The target was an endonuclease domain-containing protein from a Myxococcales bacterium: MTDNGSVSARNQLARHHLLLQRAAQHRANPTPAERQLWWLLRAKQQGAWFRRQHVVGEFIVDFVALTPRLVVEVDGSAHRTRATADARRDRWLARQGYRVLRVSNAEVLSSPQDVAALVRQALAP

We started from a minibinder of 63 residues: MKIELEPLTPRYYRARITLDDGEVIVQNFRVPMADESSGRRATEADARAVVEQWVADFERAEQ

Backbone model:
């Protein structure tokens, strides 16, 4: 009765704790684009409170505004080798009502005010 | 399936996707273009193609 369910619950808790540890590490060591984007998003500057490197479900997202359910992510490079690998993550987030906005490192670093405007537009329902 | 598109910027669209079972998904899409330096707005056809590929990947992930 309790054995398989109890083991599954312990495994899920262990995975969750690992995610929390990884999220904390990411918050301590942002990339330059992540630092720039956080500078734009912090303190409700775009009209919503964002959290950075936040655990949502089984995933760590770069930035999330929980109330409007907007995830903002910085693509790590111009190459696209991971776009299709994210499909399961995208599906789960979408089914939970999250919208995802992905911006490139180059856009964040070279055109930060355009990214800020885009975030404000993406926050609208 | 129904896809409704709204341009946000020359390179970004928002899509409201109504799946065959009635589920509605809203997502943002960057629409790549051959010459991003031109400032030309991505067409609705370009955006629709990106969204259709995403939906195909989305449905494959369910399986």

The site centred on a target strand running from Arg99 to Ser104. On one side lay a polar helix bearing Asp90, Arg91 and Arg95. On the other, Leu70, Leu101, Leu118 and Ala122 formed a hydrophobic surface, with Glu107 nearby.

Every structure and every effect on binding here came from computation, and none was measured. Each step edited the best design so far, the parent sequence, and edits were carried forward only when predicted binding improved.

## Step 1: Arg14

The first edit put glutamate in place of Arg14, which had sat near the like charge of target Arg99 and hydrogen-bonded to the backbone of target Ala124. The modelled complex appeared far less stable than that of the parent sequence.

No reliable binding pose emerged. Reversing the charge might have relieved a repulsion, but glutamate cannot donate arginine's hydrogen bond, and perhaps that mattered more.

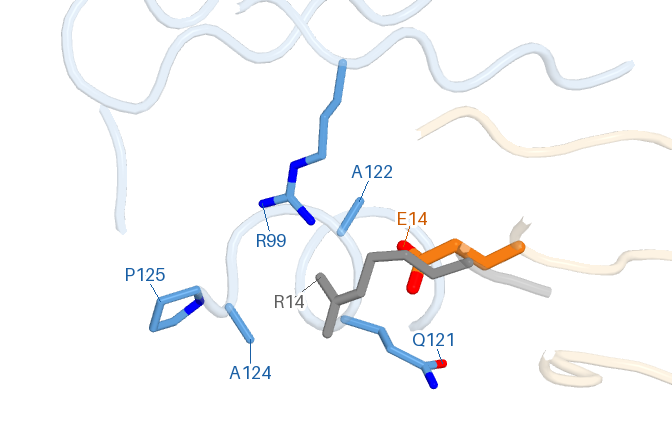
Glutamate (orange) in place of Arg14 (gray), with target Arg99, Ala124 and their neighbours in blue. Throughout, dashed lines are the polar contacts of just the one model drawn; the discussion ignores those that don't recur across predictions.

## Step 2: Tyr12 and Phe58

Next came phenylalanine in place of Tyr12 and tyrosine in place of Phe58. Tyr12 had rested against target Leu101, Glu107 and Leu118, hydrogen-bonding to Glu107 and the Arg102 backbone, while Phe58 had leaned on target Arg91 and Arg95. Predicted binding deteriorated relative to the parent sequence.

Phe12 kept the packing and added target Val103, but lost the hydrogen bonds. Tyr58 touched target Arg91, bonding to it through its own backbone, and left Arg95. The missing hydroxyl at position 12 was a plausible cause, though this step could not separate the edits.

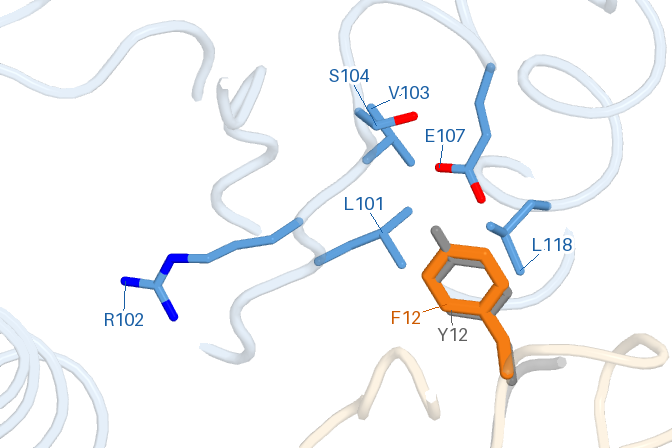
Phenylalanine in place of Tyr12, with target Leu101, Arg102, Val103, Glu107 and Leu118.

## Step 3: Arg14 and Arg30

Glutamine went in place of both Arg14, which had bonded to the backbone of target Ala124, and Arg30, which had formed a salt bridge with target Glu107. Computed affinity was far lower than for the parent sequence.

The binder could not be placed with confidence. Glutamine is polar but lacks arginine's charge and reach, which could have mattered at either position.

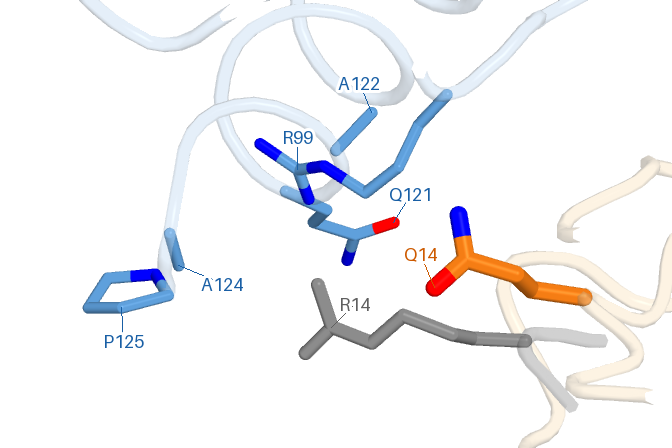
Glutamine in place of Arg14, with target Arg99, Gln121 and Ala124.

## Step 4: Tyr12

This step put glutamate in place of Tyr12, whose ring had lain against target Leu101, Glu107 and Leu118. Set against the parent sequence, the variant was predicted to be a much weaker binder.

There was no trustworthy pose to inspect. A negative charge probably suited neither the target's leucines nor its Glu107.

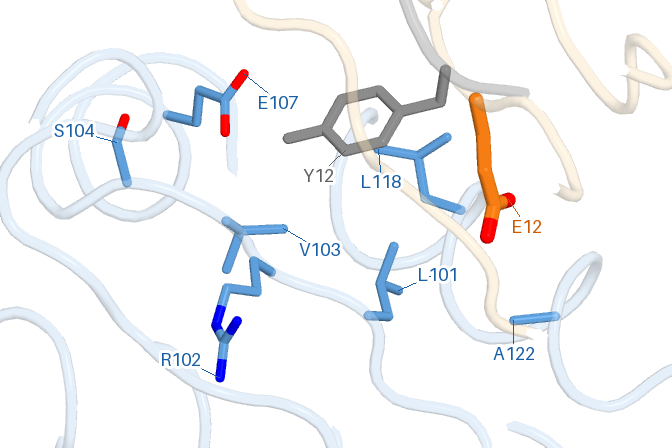
Glutamate in place of Tyr12, beside target Leu101, Glu107 and Leu118.

## Step 5: Tyr12

Then came glycine in place of Tyr12, the residue that had joined the target's leucines to its Arg102 and Glu107. This variant was dropped, as it was expected to bind far worse than the parent sequence.

Its position on the target was uncertain. Glycine brings no charge, so losing the tyrosine side chain seemed damaging in itself, and added flexibility may also have loosened the binder's second strand.

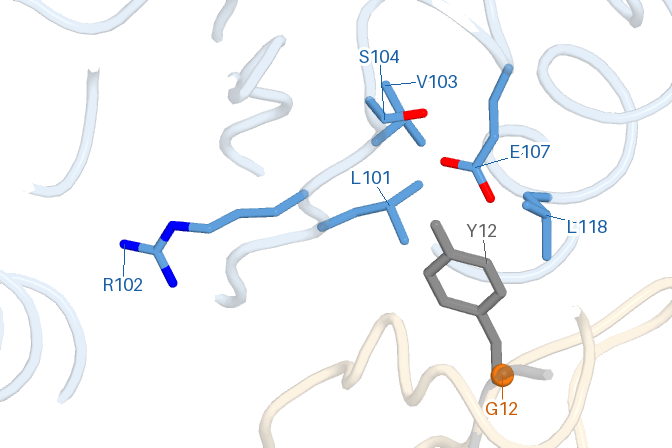
Glycine in place of Tyr12, with target Leu101, Arg102, Glu107 and Leu118.

## Step 6: Arg30

On the binder's third strand, leucine went in place of Arg30, the salt-bridge partner of target Glu107. With this edit, modelled binding appeared greatly diminished from that of the parent sequence.

No dependable arrangement of the complex was found. Leucine cannot pair with a carboxylate, which suggested that the salt bridge had helped to hold the binder in position.

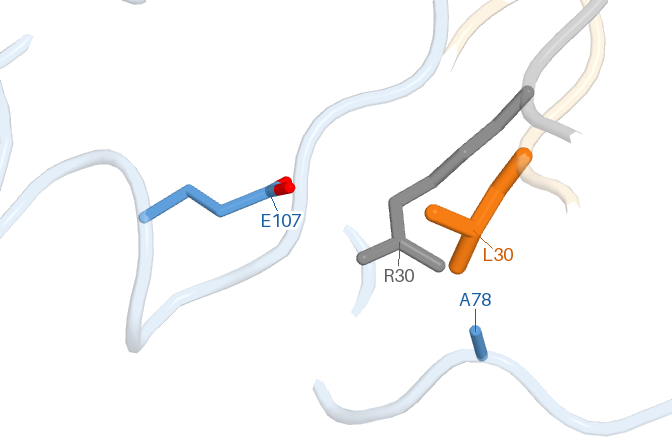
Leucine in place of Arg30, with target Ala78 and Glu107.

## Step 7: Val26 and Phe29

This step combined isoleucine in place of Val26, which had touched target Arg99, with tyrosine in place of Phe29, which had no consistent target contact. The computed complex appeared less stable than that of the parent sequence.

The pose was too uncertain for contacts to explain why. Each edit added a little bulk, and either could have disturbed the binder's third strand.

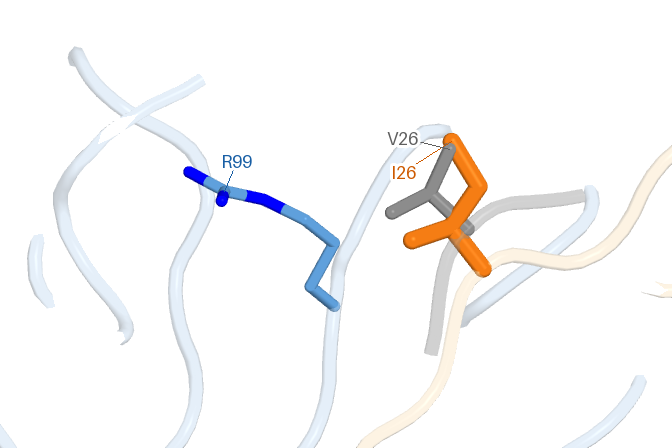
Isoleucine in place of Val26, beside target Arg99.

## Step 8: Gln27

Here leucine went in place of Gln27, which had hydrogen-bonded to the backbone of target Tyr98 and Val100 and lain against Arg99 and Val100. Predicted binding held about steady, and the parent sequence stayed.

The binder shifted, bringing Leu27 against target Asp90. Binder Tyr12 and Arg14 lost their bonds to the target backbone, while target Arg91 gained packing from binder Leu19 and salt bridges from binder Asp21 and Glu23. One set of contacts apparently paid for the other.

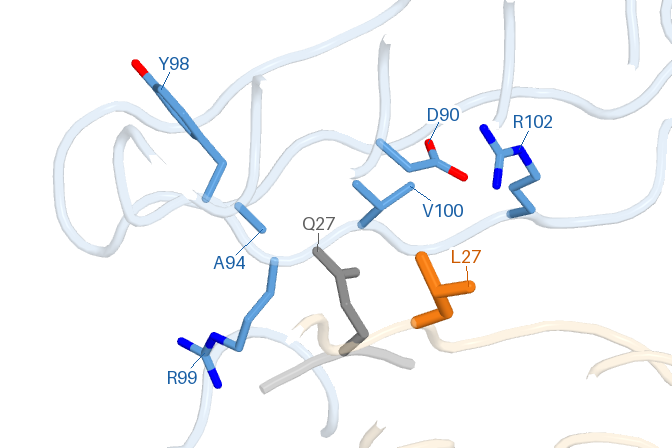
Leucine in place of Gln27, with target Asp90, Tyr98, Arg99 and Val100.

## Step 9: Asn28

One residue along, phenylalanine went in place of Asn28, which had touched target Leu101 and hydrogen-bonded to the Val100 backbone. Predicted affinity was far higher than for the parent sequence, and the edit was carried forward.

Phe28 gave up that hydrogen bond but nestled against target Leu70, Arg99, Val100, Leu101 and Ala122. A large nonpolar side chain probably buried a hydrophobic surface that the small, polar asparagine had left mostly uncovered.

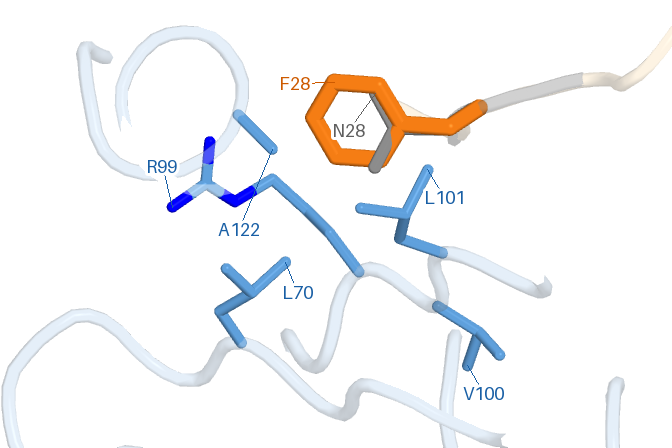
Phenylalanine in place of Asn28, with target Leu70, Arg99, Val100, Leu101 and Ala122.

## Step 10: Arg11

In a binder loop, methionine went in place of Arg11, which had only grazed target Glu107. The variant was predicted to bind about as well as the parent sequence and was not kept.

Met11 likewise just brushed that glutamate, so the position seemed to contribute little.

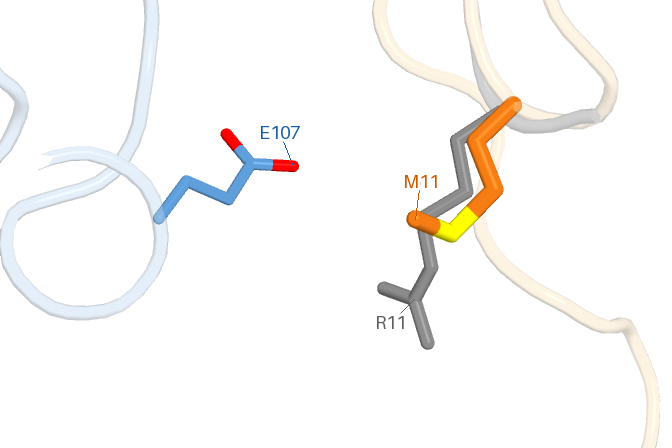
Methionine in place of Arg11, near target Glu107.

## Step 11: Phe28

Valine then went in place of Phe28, which had spanned target Leu70, Arg99, Val100, Leu101 and Ala122. The variant was set aside, with computed binding far worse than that of the parent sequence.

Of those target residues, Val28 reached only Leu101 and Ala122, and a new contact between binder Leu8 and target Gln121 did not compensate. Valine is hydrophobic and suits a strand, but it was probably too short.

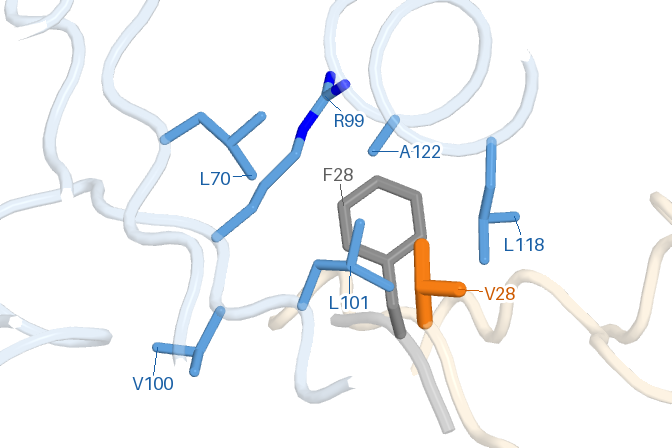
Valine in place of Phe28, with target Leu70, Arg99, Leu101 and Ala122.

## Step 12: Phe28

The next edit put serine in place of Phe28, over the same target patch around Leu70, Leu101 and Ala122. In its presence, predicted binding fell sharply from that of the parent sequence.

Ser28 touched target Leu101 and made a backbone-to-backbone hydrogen bond with Val100, while binder Glu62 gained a salt bridge to target Arg91. These polar gains apparently could not replace the buried nonpolar surface.

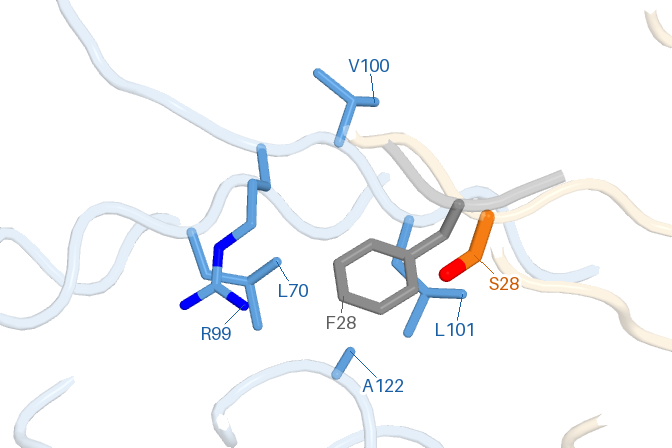
Serine in place of Phe28, with target Leu70, Val100, Leu101 and Ala122.

## Step 13: Leu8

On the binder's first strand, alanine went in place of Leu8, which had rested on target Leu118. The modelled complex looked much less stable than that of the parent sequence.

Ala8 lost that packing and bonded through its backbone to target Gln121. Binder Arg14 switched from the backbone of target Gln121 to that of Pro125, and binder Phe28 lost touch with target Leu70 and Arg99. The leucine may therefore have helped to seat the wider hydrophobic interface.

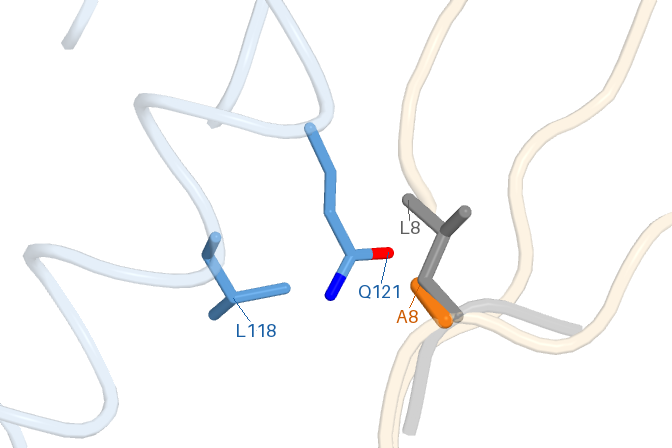
Alanine in place of Leu8, with target Leu118 and Gln121.

## Step 14: Phe58

In the binder's helix, tyrosine went in place of Phe58, which at this point lay against target Arg91. Predicted binding improved over the parent sequence, and the edit was carried forward.

Tyr58 kept the packing and added a hydrogen bond from its backbone to that arginine, while binder Glu62 moved its salt bridge from target Arg95 to Arg91. The gain may have come from a better fit around Arg91, since the new hydroxyl had no evident partner. In hindsight, this pointed to position 12 as the trouble in step 2, although the parent sequence had differed.

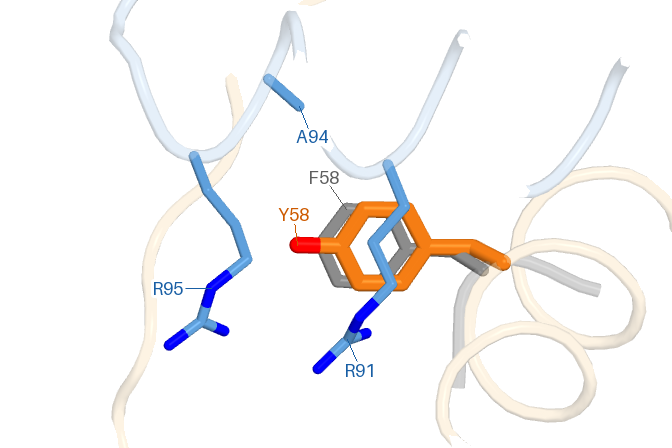
Tyrosine in place of Phe58, with target Arg91, Ala94 and Arg95.

## Step 15: Ala61

A helical turn later, glycine went in place of Ala61, which had touched target Ala87 and Arg88. Computed affinity was lower than for the parent sequence.

Gly61 lost that packing and bonded through its backbone to target Arg91, while binder Tyr58 lost its own such bond. The methyl group had probably served the interface, and glycine may also have weakened the helix.

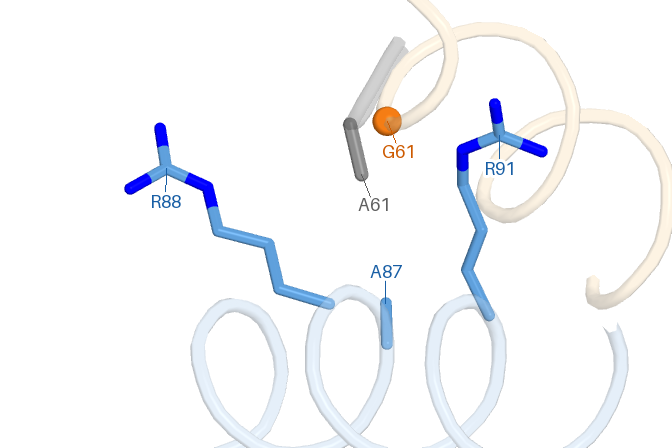
Glycine in place of Ala61, with target Ala87, Arg88 and Arg91.

## Step 16: Arg11

Methionine again went in place of Arg11, which by now formed a salt bridge with target Glu107. Set against the parent sequence, the variant was predicted to be a roughly equivalent binder and was not adopted.

Met11 made only glancing contact with that glutamate. Binder Arg14 gained a bond to the backbone of target Ala124 but approached the positive Arg99. The lost bridge was either worth little or offset by this rearrangement, as far as the contacts suggested.

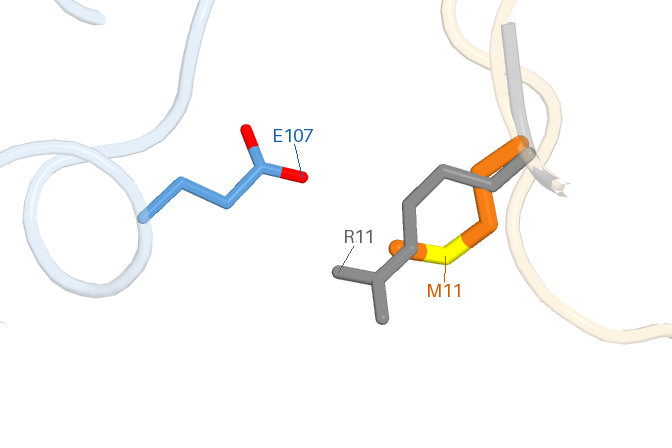
Methionine in place of Arg11, with target Glu107.

## Step 17: Phe28

This step put leucine in place of Phe28, whose ring still covered target Leu70, Arg99, Val100, Leu101 and Ala122. The prediction showed no real gain or loss in binding, so the parent sequence kept its phenylalanine.

Leu28 held all those contacts except Leu70, while binder Trp54 moved from target Asp90 to Ala94. Sufficient hydrophobic reach thus seemed to matter more than an aromatic ring.

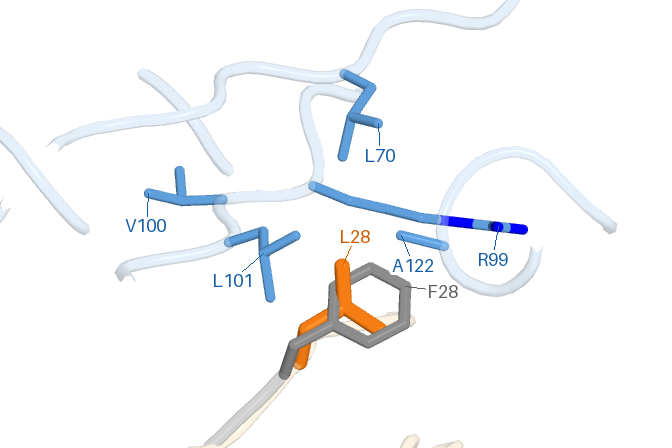
Leucine in place of Phe28, with target Leu70, Arg99, Val100, Leu101 and Ala122.

## Step 18: Thr9 and Gly39

Serine went in place of Thr9, which had skimmed target Leu118 and Gln121, and proline in place of Gly39, a loop residue without lasting target contact. With both present, predicted binding was enhanced over the parent sequence, and both were carried forward.

Ser9 only brushed target Leu118 and Pro39 made no regular contact, though binder Leu8 gained packing against target Gln121. The contacts explained little. Proline may have stiffened the loop, or serine may have let Leu8 settle, but neither edit was tested alone.

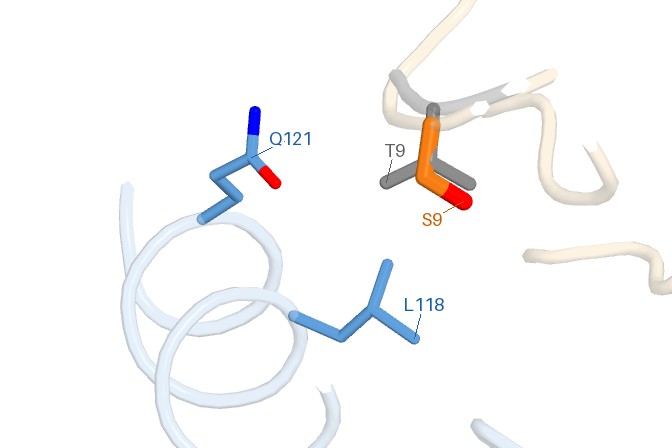
Serine in place of Thr9, with target Leu118 and Gln121.

## Step 19: Arg14 and Arg30

Isoleucine went in place of Arg14, then bonded to the backbone of target Gln121, and aspartate in place of Arg30, which had lain against target Glu107 in a salt bridge. The computed complex appeared far less stable than that of the parent sequence.

No convincing pose remained. Isoleucine offers no side-chain hydrogen bond, and aspartate would be expected to repel target Glu107, so either or both could have been responsible.

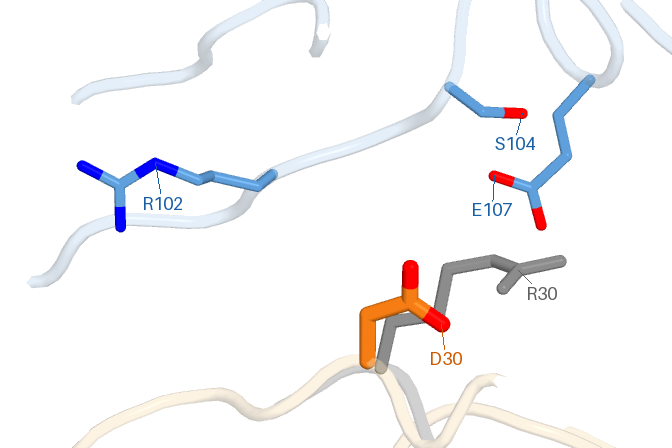
Aspartate in place of Arg30, with target Arg102, Ser104 and Glu107.

## What the predictions favored

The best design came from step 18 and was predicted to bind far better than the start, with a confidently modelled interface. It carried serine in place of Thr9, phenylalanine in place of Asn28, proline in place of Gly39 and tyrosine in place of Phe58.

Its sequence was: MKIELEPLSPRYYRARITLDDGEVIVQFFRVPMADESSPRRATEADARAVVEQWVADYERAEQ

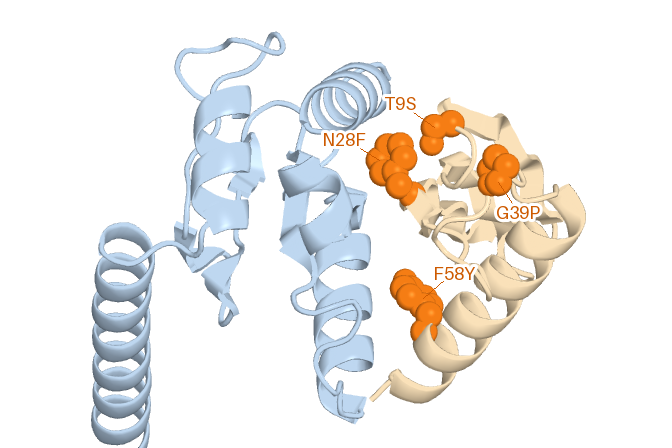
The final complex, with the target pale blue, the binder pale orange and side chains that differ from the start as orange spheres.

Above all, the predictions favored covering the target's hydrophobic surface. That meant phenylalanine or leucine at binder position 28, over target Leu101 and Ala122, with leucine at position 8 against target Leu118. Tyrosine at position 12 added both packing and hydrogen bonds to target Arg102 and Glu107.

Around that core, they favored arginine at binder position 14, reaching the target backbone, and at position 30, pairing with target Glu107. Against the target helix bearing Arg91, they preferred binder Tyr58 and Ala61. Binder Ser9 and Pro39 were supported only as a pair, while position 11 tolerated methionine and position 27 accepted leucine with a shifted pose.

The choices to avoid, on these predictions, were small side chains at binder positions 8, 12 and 28, glycine at 61, acidic residues at 12 or 14, and loss of the positive charge at 30.